# Side chains at the interface between a minibinder and RlmB

The starting design was a helical minibinder of 64 residues, and it had no reliably predicted position on its target, the bacterial 23S rRNA (guanosine(2251)-2'-O)-methyltransferase RlmB. Nothing here rests on binding measurements: every structure and every effect was computed.

Target sequence: MNLTIRNPHSVLAALERRAQDVIQISLPRGGAQRAGEAWEEVVRVARSKGITVSEGGAKKAGPAGPPSKHGVDAGREGAAEALVRERQGVPVEELFAQGRERKNGRGLWLALDSLQDPHNVGAIFRTAAFFGVEGILLTQERSAPLSSTVYDVASGGVEYVPFTLQTNLQRGFEVAKEAGLWLLGTSEHANDDISSVAHDRPWLLVLGNEEKGMRRLTEEACDVLCRVSPQGKVTSLNVSVAAGVLISALSRP

Starting binder sequence: MTAEEAAEEYEGAARRLLARLKAAPNGPGAADLKAEIRRTLGGMIALGPQFVERAQEIERRMEQ

Co-folded model of the target and the binder:
Amino acid sequence: MNLTIRNPHSVLAALERRAQDVIQISLPRGGAQRAGEAWEEVVRVARSKGITVSEGGAKKAGPAGPPSKHGVDAGREGAAEALVRERQGVPVEELFAQGRERKNGRGLWLALDSLQDPHNVGAIFRTAAFFGVEGILLTQERSAPLSSTVYDVASGGVEYVPFTLQTNLQRGFEVAKEAGLWLLGTSEHANDDISSVAHDRPWLLVLGNEEKGMRRLTEEACDVLCRVSPQGKVTSLNVSVAAGVLISALSRP
Amino acid sequence: MTAEEAAEEYEGAARRLLARLKAAPNGPGAADLKAEIRRTLGGMIALGPQFVERAQEIERRMEQ
């Protein structure tokens, strides 16, 4: 499937990782300069790799009639964008293979249980790439697809972070456990705060649905449950914000 | 949450860890599983003396 990507940082990451899957770059009239400095870099890299760059003009103004010198197609001009093949995930066994070889017994992977908002998924990929998360396990069922929105929000995170798409999470959990990972679930009802979670083992951090949390079978598979303890009147966080807090806490020495 | 509800959560967690330990009692990570079970049972006991016997039953099964 081909995706239209409008974040130049996501396009640059794709050019770095899998340039053969970047089909073309489309620029507005006025070229890369009009699109901004990040798109100028995209164009430079794309051309160095032999990728087609189209510099279009504005669409012809409506039917032949009185000419207008102002704002011809200003609201209808295309923005800079790239046509990119969607990234294929890796097999689940490959995703967790490094668990057996991790240094100091540490490592962090994520599992996304039924996240349905592409903005949350994209933010989690971006955060995972920022902290060097080893990989992400996603379910295809009851979850947002890795759409253009996910790629744009992730700002390259979908390119840098290995991932696998599974029909359901249970097979992925089995493979992770066989690789020596521990499953860490999140629940606002958990007794233990994230600060009590050991940092001496590889974790698969499980993040649940935006509204319903983790499914019961997912929660039962977890070795440890934790929460981010509220200190004020609001007792829940957006899942991507919670992911950032949890990933940051688990990434500290 | 009531003390009983919290104790049930600790007890459930310890039982799940025990099941994982029993599936591979001499496997990699067995010592860490035992340590996590003991930490979890410590949290349960800290909720009150009425939970000590339930926690001790799980510990006995771990040591079998």

Each variant carried one substitution in the binder and was compared with the parent, meaning the best design up to that point.

## The early turns of the first helix

The substitution p.Ala6Phe was predicted to impair binding. It replaced a methyl group in the binder's first helix with a bulky aromatic side chain. Neither parent nor variant could be placed on the target with confidence, so no contact explained the result, and Ala6 stayed.

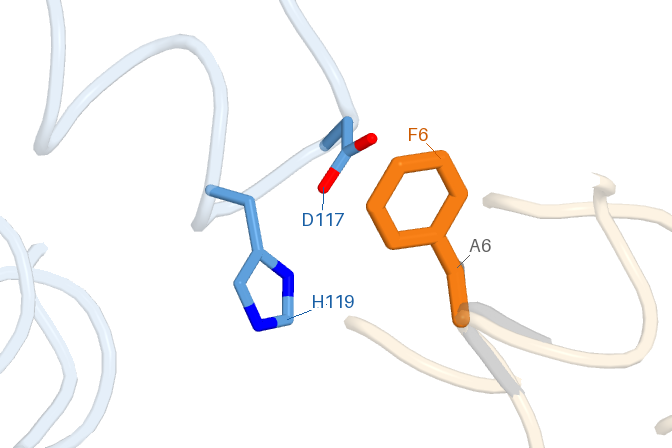
The p.Ala6Phe site near target Asp117 and His119, with the parent overlaid on the variant's pose, the old side chain in gray, the new one in orange and target residues in blue. Here and below, any dashes link polar atoms that lie close in one sampled model; the text counts only contacts that most of the models share.

One turn along the helix, p.Tyr10Phe gave a variant predicted to bind more weakly. The only chemical difference was the loss of the tyrosine hydroxyl, which suggested that this group was useful, although both poses were too uncertain to identify a partner for it. Tyr10 was retained.

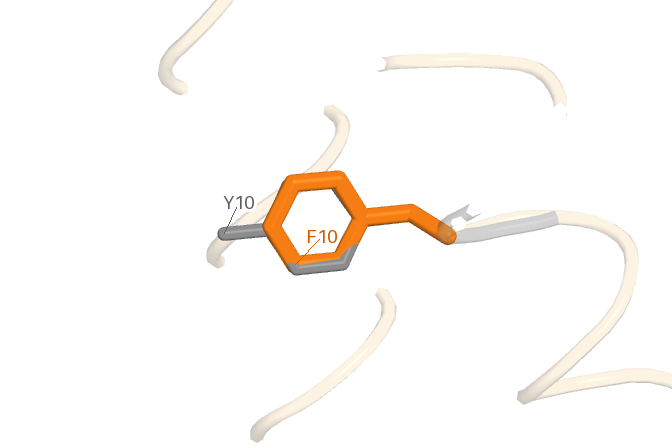
The p.Tyr10Phe site, with the parent overlaid on the variant's pose and no target residue near enough to draw.

The p.Ala6Gln variant was predicted to bind more tightly and became the parent. The binder now had a defined position, in which Gln6 rested against target Asn191 and formed a backbone hydrogen bond to it. Alanine has the same backbone groups, so the advantage probably came from the longer side chain. A flexible amide may have suited this polar target loop better than either a methyl group or a phenyl ring.

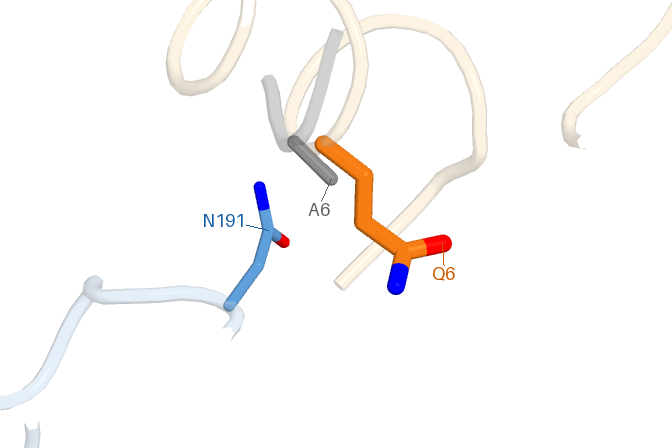
The p.Ala6Gln substitution beside target Asn191.

With p.Tyr10His, the binder was predicted to bind far more weakly. In the parent, Tyr10 lay against target Asn191, whereas the variant had no dependable pose and was set aside. Histidine is smaller and more polar than tyrosine. Together with the phenylalanine result, this suggested that an aromatic ring alone was insufficient, and that the position favored the full reach of tyrosine and its hydroxyl.

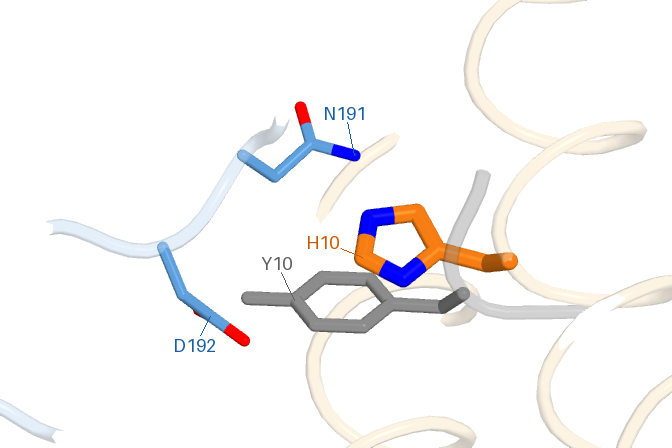
The p.Tyr10His substitution with target Asn191 and Asp192.

## The surface around target Lys177 and Trp182

Late in the first helix, p.Arg20Trp was predicted to impair binding severely. Arg20 had donated hydrogen bonds to the backbone of target Lys177 and Leu181, leaned on Lys177 and Asp223, and formed a salt bridge with Asp223. With tryptophan, the binder's placement became uncertain. A rigid, neutral indole presumably could not replace a charged group able to donate hydrogen bonds in several directions, and Arg20 remained.

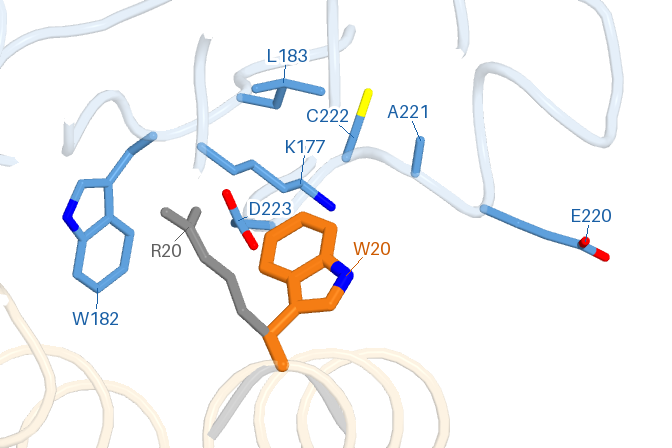
The p.Arg20Trp variant overlaid on the parent's pose, with target residues including Lys177, Trp182 and Asp223.

In the second helix, p.Leu33Ala yielded a design predicted to bind more weakly. Leu33 had made nonpolar contact with target Trp182, and the alanine variant lacked a well-defined pose. A methyl group was probably too short to reach the indole ring, and the substitution was dropped.

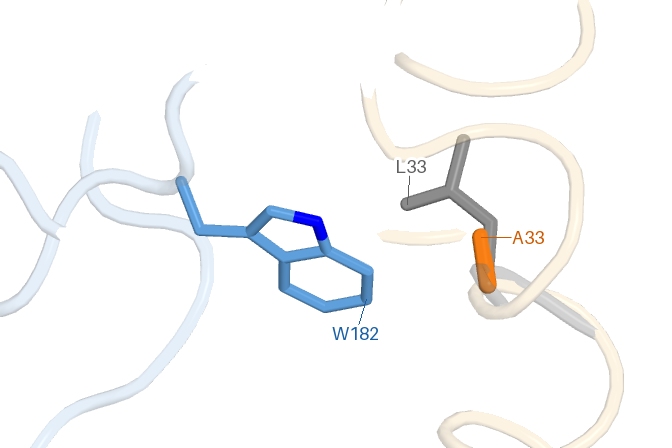
The p.Leu33Ala variant overlaid on the parent's pose beside target Trp182.

At the same position, p.Leu33Ile left predicted binding essentially unchanged. Isoleucine met target Trp182 as leucine had. The two are isomers that branch at different carbons, so the comparison with alanine implied that hydrophobic bulk mattered more here than exact shape. The parent kept Leu33.

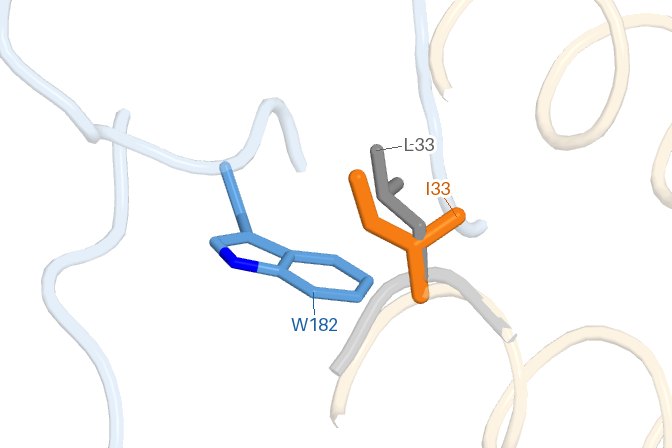
The p.Leu33Ile substitution beside target Trp182.

## The target loop from His189 to Asp192

At the binder's amino terminus, p.Met1Arg was predicted to improve binding greatly. Methionine had simply rested against target His189. Arginine preserved that contact and added hydrogen bonds to the His189 backbone and to target Asn191, while farther away binder Arg16 gained a hydrogen bond to the backbone of target Glu220. Both methionine and arginine are long and flexible, but only arginine has side-chain donors, which probably suited the exposed acceptors of this loop. Arg1 was carried forward alongside Gln6.

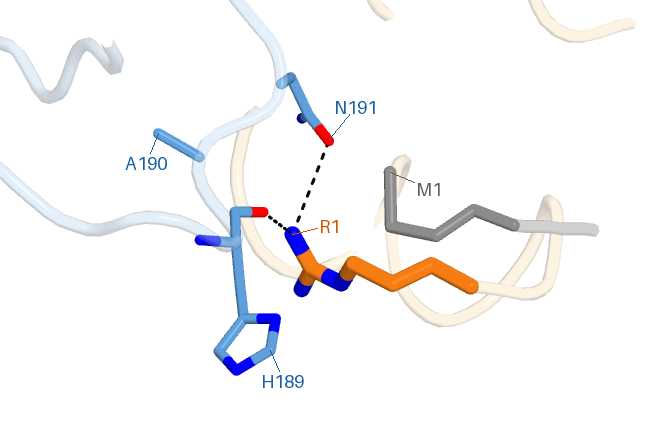
The p.Met1Arg substitution with target His189, Ala190 and Asn191.

The first-helix variant p.Glu9Asn was predicted to bind more weakly than this new parent. Glu9 had fitted against target Ala190, Asn191 and Leu225, with hydrogen bonds to both the backbone and the side chain of Asn191. Asparagine made only a hydrogen bond to the backbone of target His189. Binder Tyr10 also lost contact with target Asp192, and binder Arg16 lost its bond to target Glu220. The shorter, neutral side chain apparently could not hold the loop in the same way, so Glu9 stayed.

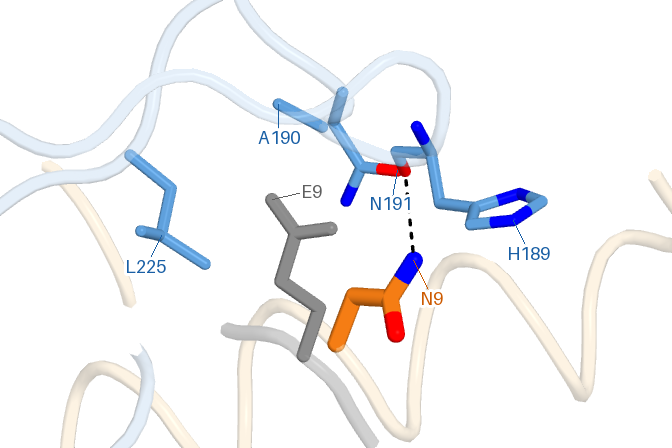
The p.Glu9Asn substitution among target His189, Ala190, Asn191 and Leu225.

The substitution p.Glu9Pro was predicted to impair binding sharply and was not kept. The glutamate's contacts with target Ala190, Asn191 and Leu225 gave way to an unresolved binding mode. Proline lacks both the carboxylate and the backbone amide hydrogen that a helix relies on, so distortion of the helix may explain why it cost more than asparagine.

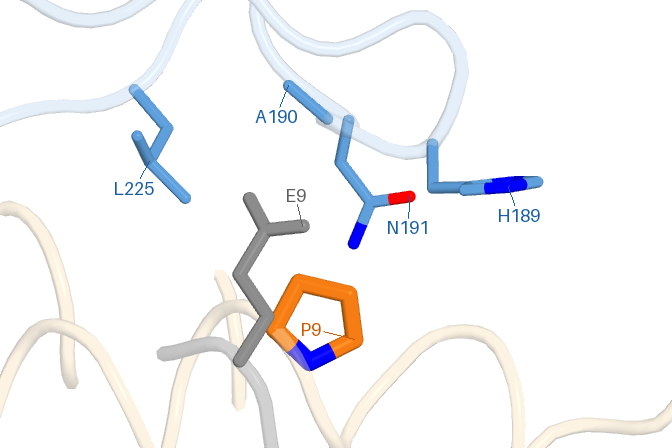
The p.Glu9Pro substitution among target His189, Ala190, Asn191 and Leu225.

## The site beside target Asp223

The p.Arg20Gly variant was predicted to bind much more weakly. In the parent, Arg20 still lay along target Lys177, bonded to the backbone of Lys177 and Leu181, and paired with Asp223. Glycine offered no side chain for any of these roles and may also have loosened the helix. The variant had no trustworthy pose and was discarded.

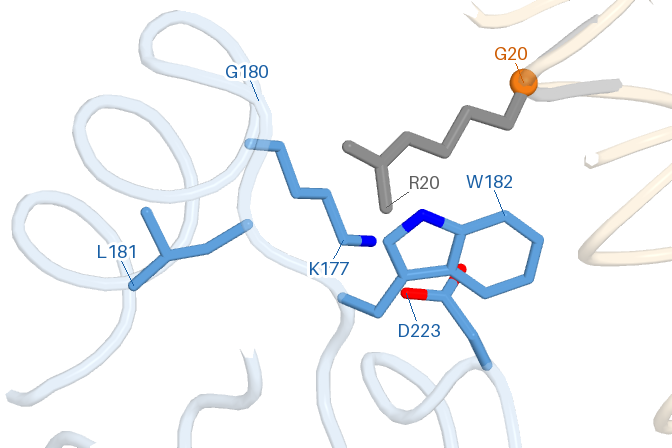
The p.Arg20Gly variant overlaid on the parent's pose, with target residues including Lys177, Leu181 and Asp223.

Reversing the charge with p.Arg20Asp was predicted to impair binding heavily, and the binder again could not be placed reliably. Aspartate cannot donate arginine's hydrogen bonds to the target backbone, and it would be expected to repel target Asp223. Since aromatic, minimal and acidic replacements all fared badly, the site appeared to depend on arginine's combination of length, donors and positive charge. Arg20 was preserved.

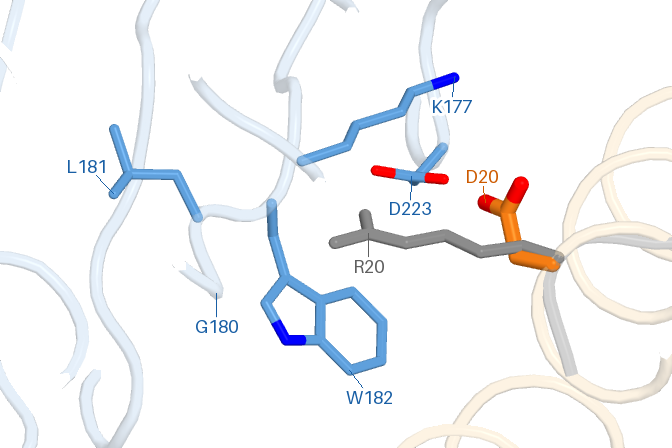
The p.Arg20Asp variant overlaid on the parent's pose, with target residues including Lys177, Leu181 and Asp223.

## Positions facing target Asn191 and Asp192

With p.Gln6Lys, the design was predicted to bind more weakly. Lysine reproduced both the packing and the backbone hydrogen bond that glutamine made with target Asn191, so the local contacts did not explain the difference. Binder Arg1 no longer lay against target His189, perhaps because a nearby positive charge displaced it. Gln6 remained in the parent.

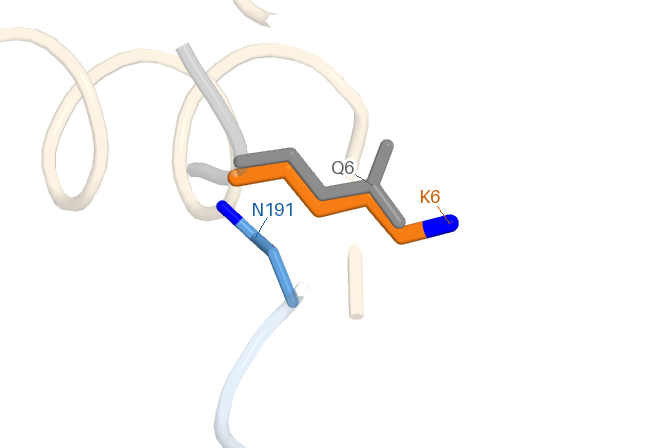
The p.Gln6Lys substitution beside target Asn191.

In the second helix, p.Gly43Lys was predicted to improve binding. Glycine had made no consistent contact with the target, whereas lysine reached target Asp192, lay against it and formed a salt bridge. Elsewhere, binder Asp32 ceased to sit close to the similarly charged target Asp200. Better charge matching probably contributed, and replacing glycine may also have steadied the helix. Lys43 joined Arg1 and Gln6 in the parent.

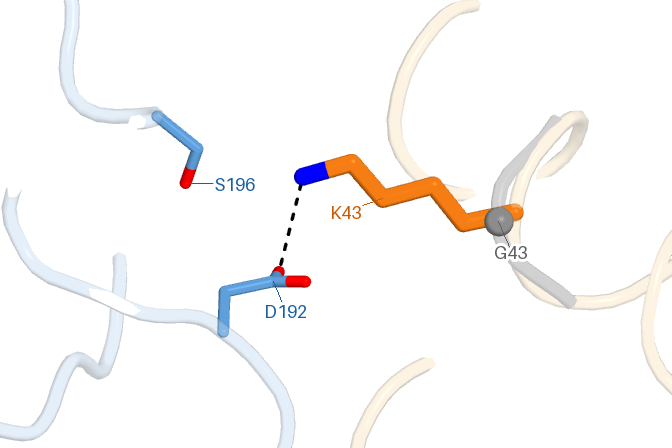
The p.Gly43Lys substitution with target Asp192 and Ser196.

## The start of the second helix and target Trp182

The p.Asp32Trp variant was predicted to bind far more weakly. Asp32 had touched target Trp182, and tryptophan kept that contact while extending to target Asp200 and Arg201. Binder Leu17, meanwhile, lost its contact with Trp182. The large ring may have crowded this part of the interface, but the contacts did not clearly account for the size of the penalty. Touching more of the target was no guarantee of a better fit, and Asp32 stayed.

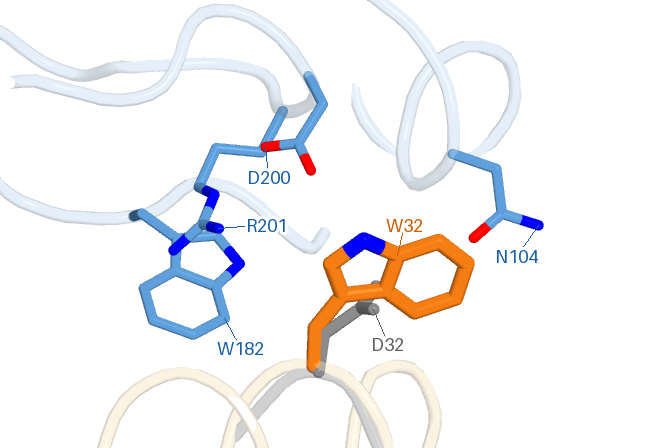
The p.Asp32Trp substitution with target Asn104, Trp182, Asp200 and Arg201.

One turn earlier, p.Gly29Met gave a variant predicted to bind more tightly, and it was kept. Glycine had no persistent partner, while methionine settled against target Gly180 and Trp182. Its flexible, nonpolar chain probably adapted well to the surface beside the indole. Binder Leu17 lost contact with Trp182 here too, which suggested that this loss alone had not caused the penalty of p.Asp32Trp.

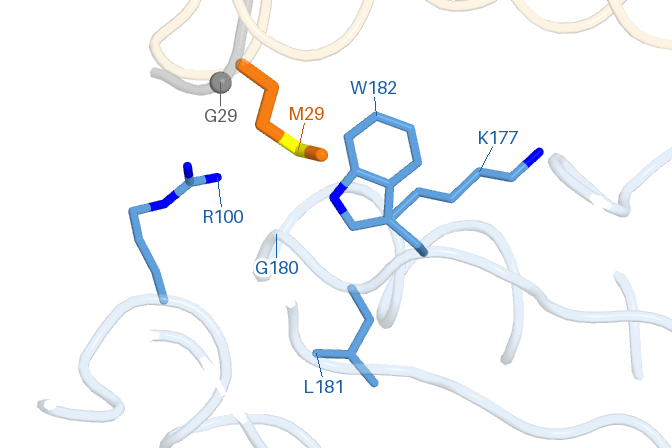
The p.Gly29Met substitution with target residues including Gly180, Leu181 and Trp182.

## The whole interface

The best design overall combined p.Met1Arg, p.Ala6Gln, p.Gly29Met and p.Gly43Lys. It was predicted to bind far more tightly than the starting design, and its interface was modelled with confidence.

Final binder sequence: RTAEEQAEEYEGAARRLLARLKAAPNGPMAADLKAEIRRTLGKMIALGPQFVERAQEIERRMEQ

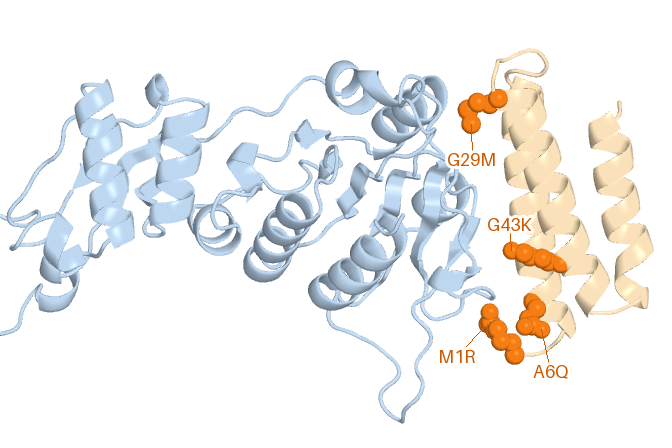
The whole final complex, with the target in pale blue, the binder in pale orange and the side chains that differ from the start as orange spheres.

Along the target loop from His189 to Asp192, the predictions favored long polar side chains on the binder. In the final model, Arg1 bonded to the backbone of target His189, Gln6 and Glu9 engaged target Asn191, and Lys43 paired with target Asp192. Binder Tyr10 also formed a hydrogen bond to Asp192, consistent with a role for its hydroxyl.

Beside target Lys177, Leu181 and Asp223, the predictions strongly favored arginine at binder position 20, where it combined hydrogen bonds to the target backbone with a salt bridge. Around target Trp182, they favored medium-sized nonpolar side chains, namely methionine at binder position 29 and leucine or isoleucine at 33, with the small aspartate retained at 32.

The binder changes that the predictions disfavored were phenylalanine or lysine at 6, asparagine or proline at 9, phenylalanine or histidine at 10, every tested replacement of Arg20, tryptophan at 32 and alanine at 33. Overall, they favored a binder that offered hydrogen bonds to the target's loops, positive charges to its Asp192 and Asp223, and aliphatic packing to its Trp182, without added aromatic bulk.